Side-chain substitutions in a minibinder directed at HypC

A protein surface that mixes hydrocarbon with charge poses a chemical problem: covering nonpolar groups releases ordered water, but covering charged ones strips away water that is costly to lose. The site considered here, on the hydrogenase isoenzymes formation protein HypC from the Terrabacteria group, spreads both kinds of group over helix, strand and loop. None of the binders described was made or assayed, and their structures and binding effects are all predictions.

The target sequence was: MCIAVPMQILSVDGTMATIGVEGLEQRASLALVPDAGVGDWVLVHAGYAINILAADDAQETLSLLAELGEWGAQDDPDADVG

The starting binder, of 64 residues, was: SLMRLAKMLAKRASLMGILANTIEQLKNTEDPDLKALRRSLIRVYGYHFRMYMKVKKEYEREAQ

In silico complex, binder last:
């Protein structure tokens, strides 16, 4: 989640949005990306949308994460290395 | 392959640029929640920097 999982804006209510990907839904603030709207893909961290992603970039990121899950068993093996 | 490694480097560099821009954008915020977000983004940036350097070393080894 915290390593750049793109999510799509499903609805907007003021500065808050409902965002989702593949059946997961959560809320995020759009305060940092005022140009974002329904249908846009966003990079989300700590309850904030921090950037708008092009649809091609979002799709490629989701595909890469799926491959890394198979290839590396997890998408963050090196984060455990202290 | 060199092409796959180059693609991974380019994508991670793009993500690091996004993180750096957002970190700078939040430099002067007075909102404690946004300050906490900035601290967390700095940690995420550090993670991606380490991963970028790891892949870059592999790329250079294959290119030699």
């Amino acid at each position: 989640m915290c390593i750049a999982v793109p999510m799509q804006i499903l609805s907007v209510d003021g500065t808050m949005a409902t965002i989702g990907v593949e059946g997961l839904e959560q809320r995020a603030s759009l305060a940092l990306v005022p140009d974002a709207g329904v249908g846009d893909w966003v990079l989300v961290h700590a309850g904030y949308a921090i950037n708008i992603l092009a649809a091609d970039d979002a799709q490629e990121t989701l595909s890469l994460l799926a491959e890394l899950g198979e290839w590396g068993a997890q998408d963050d093996p090196d984060a455990d290395v202290g | 392959s060199l092409m796959r490694l180059a693609k991974m480097l380019a994508k991670r560099a793009s993500l690091m640029g996004i993180l750096a821009n957002t970190i700078e954008q939040l430099k002067n915020t007075e909102d404690p929640d946004l300050k906490a977000l900035r601290r967390s983004l700095i940690r995420v940036y550090g993670y991606h920097f380490r991963m970028y350097m790891k892949v870059k070393k592999e790329y250079e080894r294959e290119a030699q």

This design could not be placed on the target with confidence. Each mutant was compared with the parent, meaning the best design up to that point.

(1) In the Leu34Phe mutant, the binder's predicted hold on the target was essentially unchanged. Neither leucine nor the larger aromatic ring at this position in helix 2 gave a reliable binding geometry, so there were no contacts to compare. The parent kept Leu34.

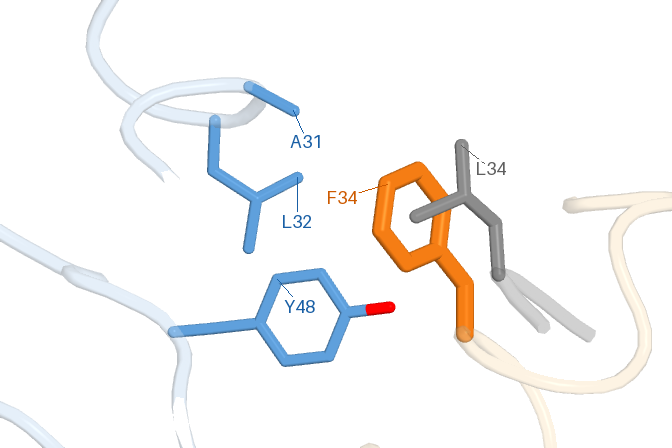
Leu34Phe, with the old side chain in gray, the new one in orange, and target residues Ala31, Leu32 and Tyr48 in blue. Here and below, any dashes link polar atoms that lie close in one sampled model; the description keeps to bonds found in a majority of the models.

(2) Computed binding after Leu19Asp was weaker. The mutation put a carboxylate in place of a hydrocarbon in helix 1, and the complex remained poorly defined. The cost of burying a charge may have been responsible, but no contacts could confirm this. The mutation was discarded.

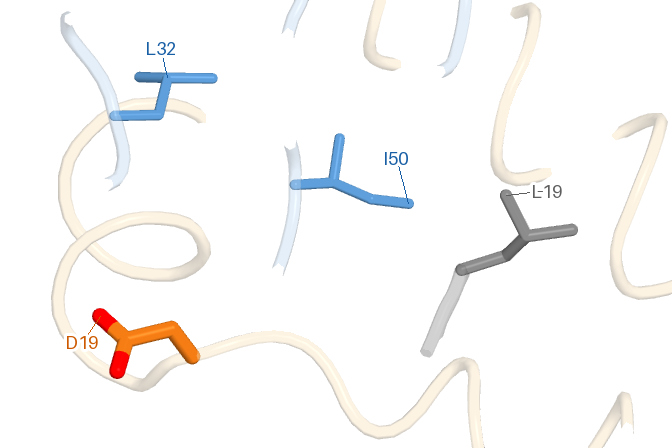
Leu19Asp near target Leu32 and Ile50, with the parent superimposed on the mutant's pose.

(3) The model suggested that Leu34Val left affinity about where it was. A smaller, branched side chain did no more to settle the binder on the target than phenylalanine had, and the starting design remained the parent.

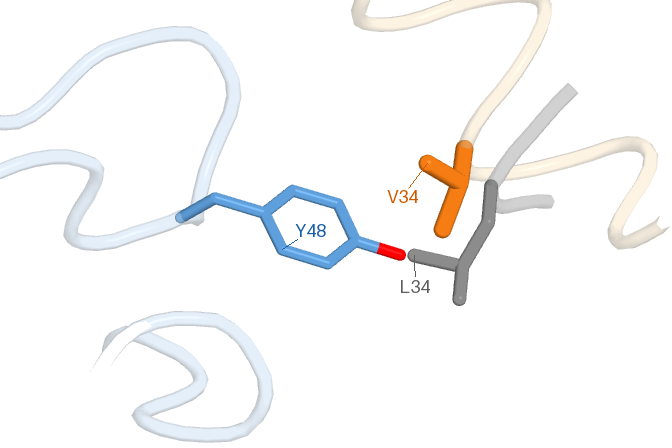
Leu34Val, shown with target Tyr48.

(4) The Arg12Phe mutant was predicted to bind more strongly than the parent. The binder now had a well-defined position, in which Phe12 of helix 1 lay against the helical target residues Leu64 and Leu68. A nonpolar ring probably suited these leucines better than a charged guanidinium group did. This mutant became the parent.

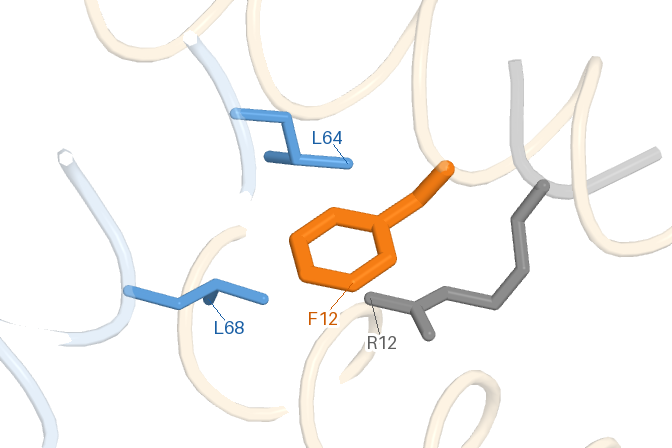
Arg12Phe, shown with target Leu64 and Leu68.

(5) For Lys11Ser, the predicted result was improved binding. Lys11, in helix 1, had rested against target Glu60 and Leu64, whereas serine touched only Leu64. The contacts alone did not explain the gain, although the lysine had formed no salt bridge to repay the cost of restraining its long chain. Ser11 was carried forward.

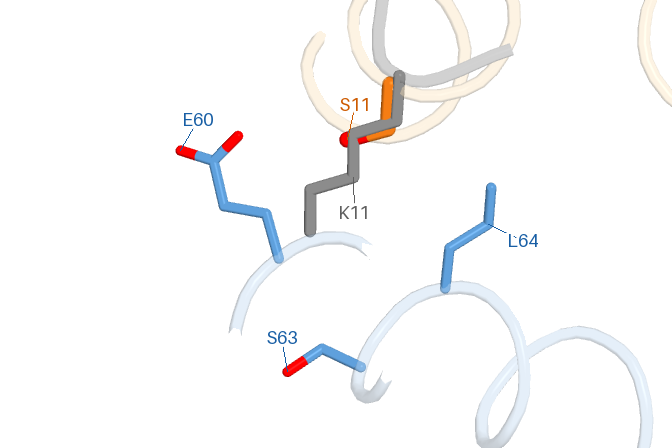
Lys11Ser, shown with target Glu60, Ser63 and Leu64.

(6) On this prediction, Lys54Leu would make binding much weaker. Lys54, in helix 2, had only grazed target Trp71, and leucine made no persistent contact with the target. So small a change at the interface did not account for so large a loss. Lys54 was retained.

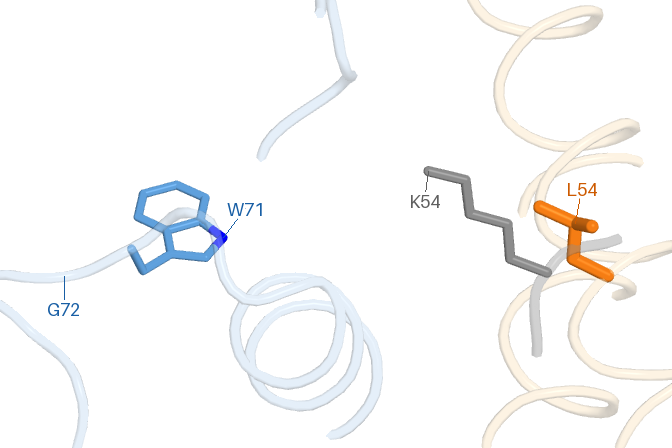
Lys54Leu, shown with target Trp71 and Gly72.

(7) In the Leu37Gly mutant, the modelled hold on the target was far weaker. Leu37, in helix 2, had lain against target His45 and Tyr48, both strand residues, and without it the binder could no longer be placed reliably. Glycine offers no side chain for packing and also tends to destabilize helices; either effect may have contributed. The parent was kept.

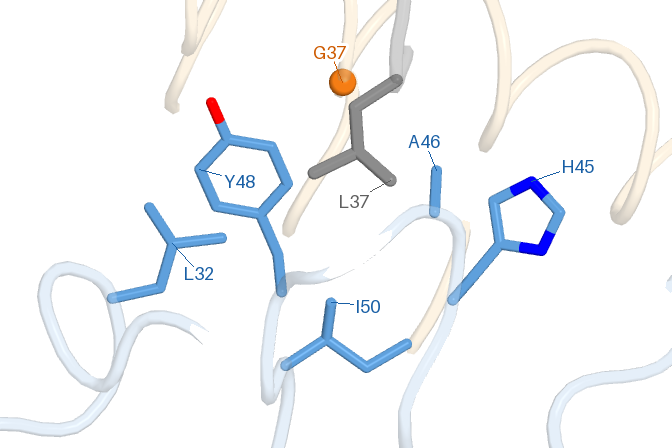
Leu37Gly, shown with target Leu32, His45, Ala46, Tyr48 and Ile50.

(8) Predicted binding after Ile18Val was much weaker. Both side chains reached from helix 1 to target Leu43 and Asn51, so the contact partners gave no explanation. Valine is shorter by one carbon and may have filled the space over these strand residues less completely. Ile18 stayed.

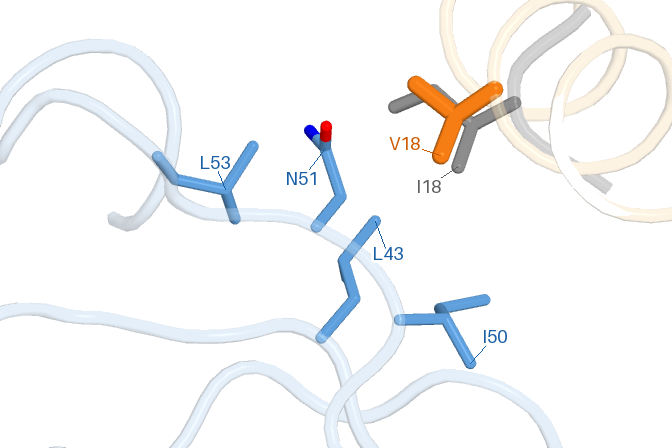
Ile18Val, shown with target Leu43, Ile50, Asn51 and Leu53.

(9) The model suggested that Val44Asn left affinity lower than before. Asparagine preserved the contact between this helix 2 position and target His45, and binder Ile18 even gained a contact with target Ile50. A plausible inference is that the amide lost water without finding a compensating hydrogen bond. The mutation was not kept.

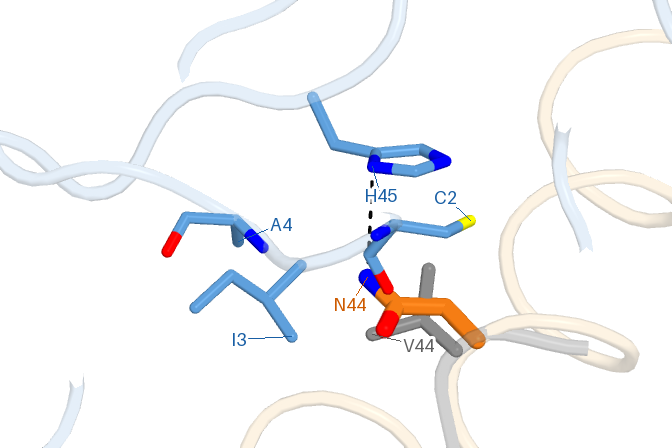
Val44Asn, shown with target Cys2, Ile3, Ala4 and His45.

(10) The Thr22Trp mutant was computed to bind far less strongly than the parent. Thr22, in helix 1, had sat against target Ile50, but with tryptophan no dependable arrangement of the complex emerged. The indole was probably too large for the space that threonine occupied. Thr22 was retained.

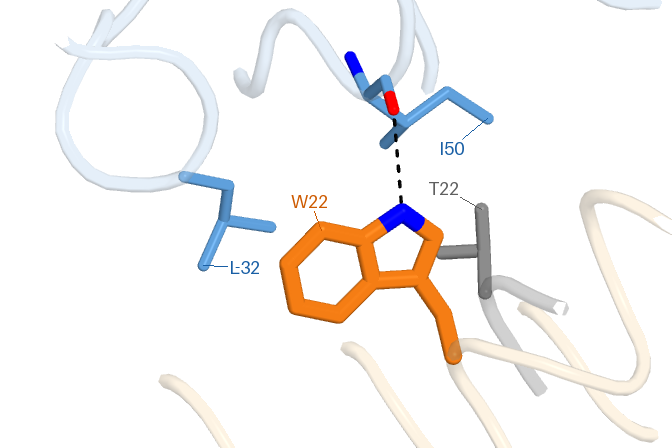
Thr22Trp, shown with target Leu32 and Ile50.

(11) For Leu19Phe, the predicted result was greatly improved binding. Leucine had merely brushed target Ala4 and Ile50, whereas phenylalanine packed against both. Contacts also appeared elsewhere, joining binder Met8, Ile18 and Tyr47 to target Trp71, Ile50 and Cys2, respectively. The ring apparently filled a nonpolar gap and helped seat both helices, a reading consistent with the poorer showing of aspartate here. This mutant became the parent.

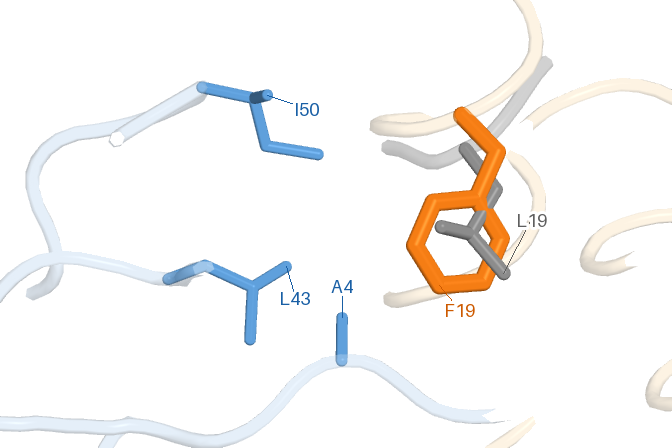
Leu19Phe, shown with target Ala4, Leu43 and Ile50.

(12) According to the prediction, Val44Trp would make binding much weaker. Valine had touched target Cys2 and His45. Tryptophan kept both, reached Ile3 and formed a hydrogen bond to the Cys2 backbone, while binder Phe19 gained target His45. However, binder Met8 lost target Trp71, and binder Tyr47 lost target Cys2. The bulky ring may have won its local contacts by disturbing the wider fit. Val44 stayed.

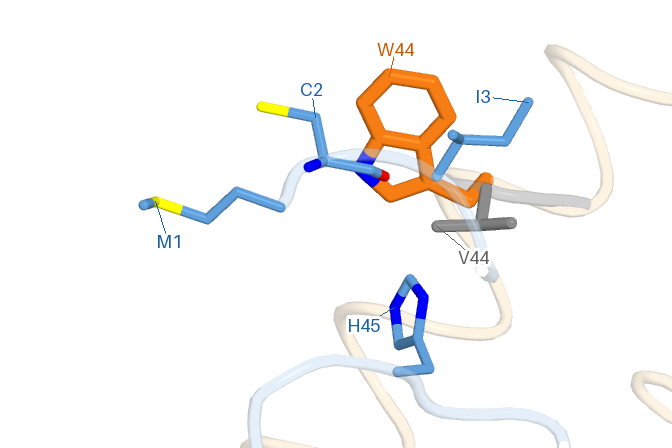
Val44Trp, shown with target Met1, Cys2, Ile3 and His45.

(13) In the Ile18Phe mutant, the binder's predicted hold was far weaker. The ring still met target Leu43 and Asn51 but exchanged Ile50 for Leu53. Together with the valine result, this suggested that the position depended on the size and shape of isoleucine as well as its hydrophobicity. The mutation was discarded.

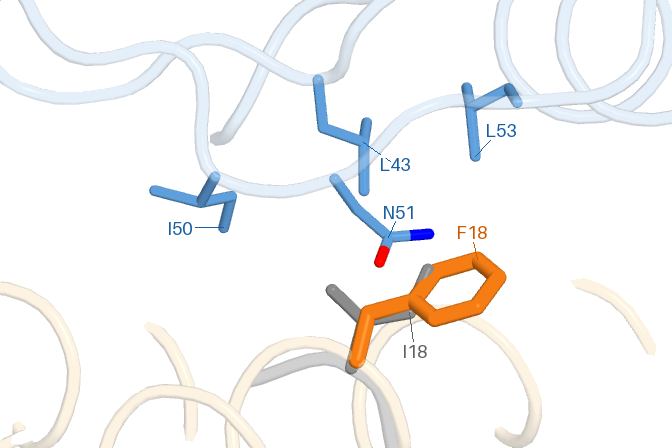
Ile18Phe, shown with target Leu43, Ile50, Asn51 and Leu53.

(14) Computed binding after the reversion Phe12Arg was much weaker. Arginine formed a salt bridge with target Glu70 but gave up the packing against Leu64 and Leu68. Binder Met8 traded target Glu67 and Trp71 for Leu68, and binder Tyr47 lost target Cys2. The ion pair seemingly could not replace the burial of nonpolar surface, in agreement with mutant 4. Phe12 was retained.

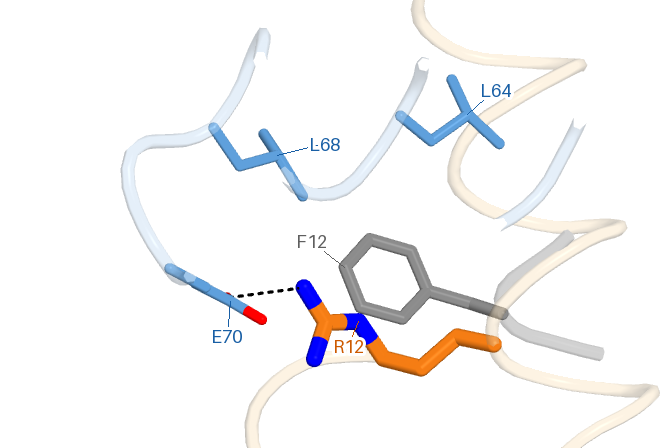
Phe12Arg, shown with target Leu64, Leu68 and Glu70.

(15) The model suggested that Leu26Val left affinity roughly where it was. Either side chain at this helix 1 position made only glancing contact with target Leu32, as might be expected at the rim of an interface. Binder Leu34 gained a contact with that same leucine, without evident benefit. The parent was unchanged.

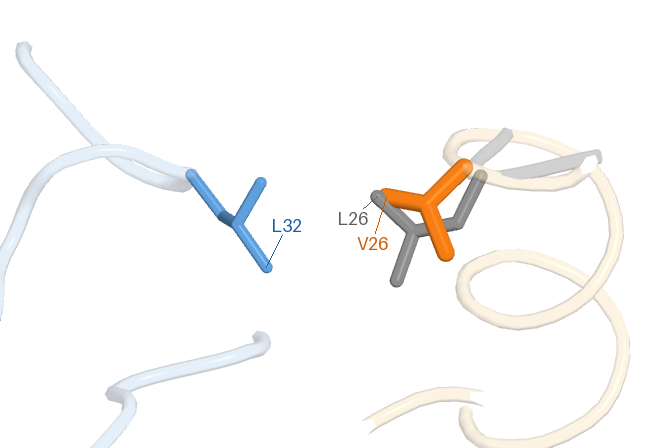
Leu26Val, shown with target Leu32.

(16) The Leu37Asp mutant was predicted to bind far less strongly than the parent. Leucine had covered target His45 and Tyr48, and with aspartate the binder's placement became uncertain, as it had with glycine. Both replacements remove hydrocarbon and favor a helix less than leucine does, so effects on packing and folding could not be separated. Leu37 stayed.

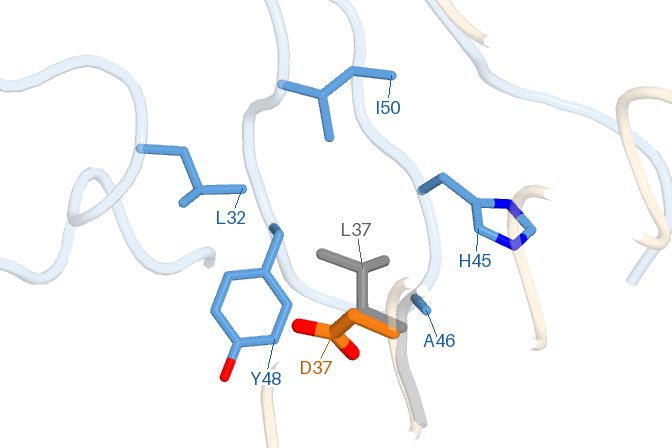
Leu37Asp near target Leu32, His45, Ala46, Tyr48 and Ile50, with the mutant superimposed on the parent's pose.

The best design was therefore mutant 11, which carried Lys11Ser, Arg12Phe and Leu19Phe. It was predicted to bind far better than the starting design, and its interface was modelled with confidence.

Its sequence was: SLMRLAKMLASFASLMGIFANTIEQLKNTEDPDLKALRRSLIRVYGYHFRMYMKVKKEYEREAQ

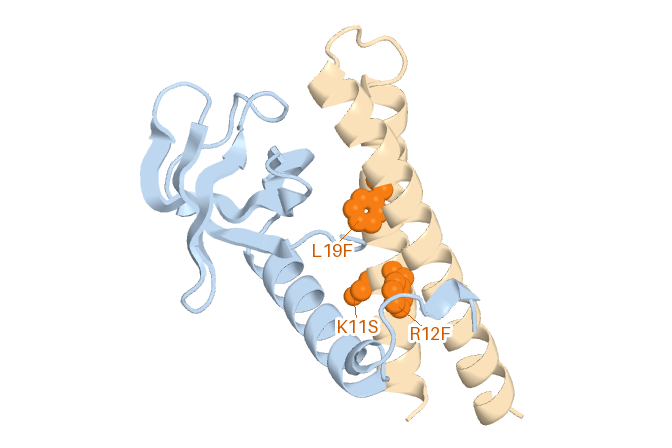
The final complex, with the target in pale blue, the binder in pale orange, and the side chains that differ from the starting design as orange spheres.

For this target, the predictions favored a closely fitted, largely nonpolar face built from both binder helices. On helix 1, they favored phenylalanine at position 12, against target Leu64 and Leu68, and at position 19, against target Ala4 and Ile50. Position 18 was best served by isoleucine over target Leu43, Ile50 and Asn51, and positions 11 and 22 by the compact serine and threonine. On helix 2, they favored Leu37 against target His45 and Tyr48, and the small, nonpolar Val44 against target Cys2 and His45.

Other modelled contacts were never varied. Among them, binder Arg4 formed salt bridges with target Glu67 and Glu70, binder Ser40 formed a hydrogen bond with target His45, and binder Met8, Leu15, Leu41, Tyr47, Met51 and Val55 extended the packing.

The predictions disfavored charge at binder positions 12, 19 and 37, glycine at 37, an amide at 44, a shorter side chain at 18, and large rings at 18, 22 and 44. They also disfavored leucine in place of Lys54, for reasons that remained unclear. Added bulk was favored where a nonpolar gap appeared to await it, and a new hydrogen bond or salt bridge did not suffice when existing packing was lost.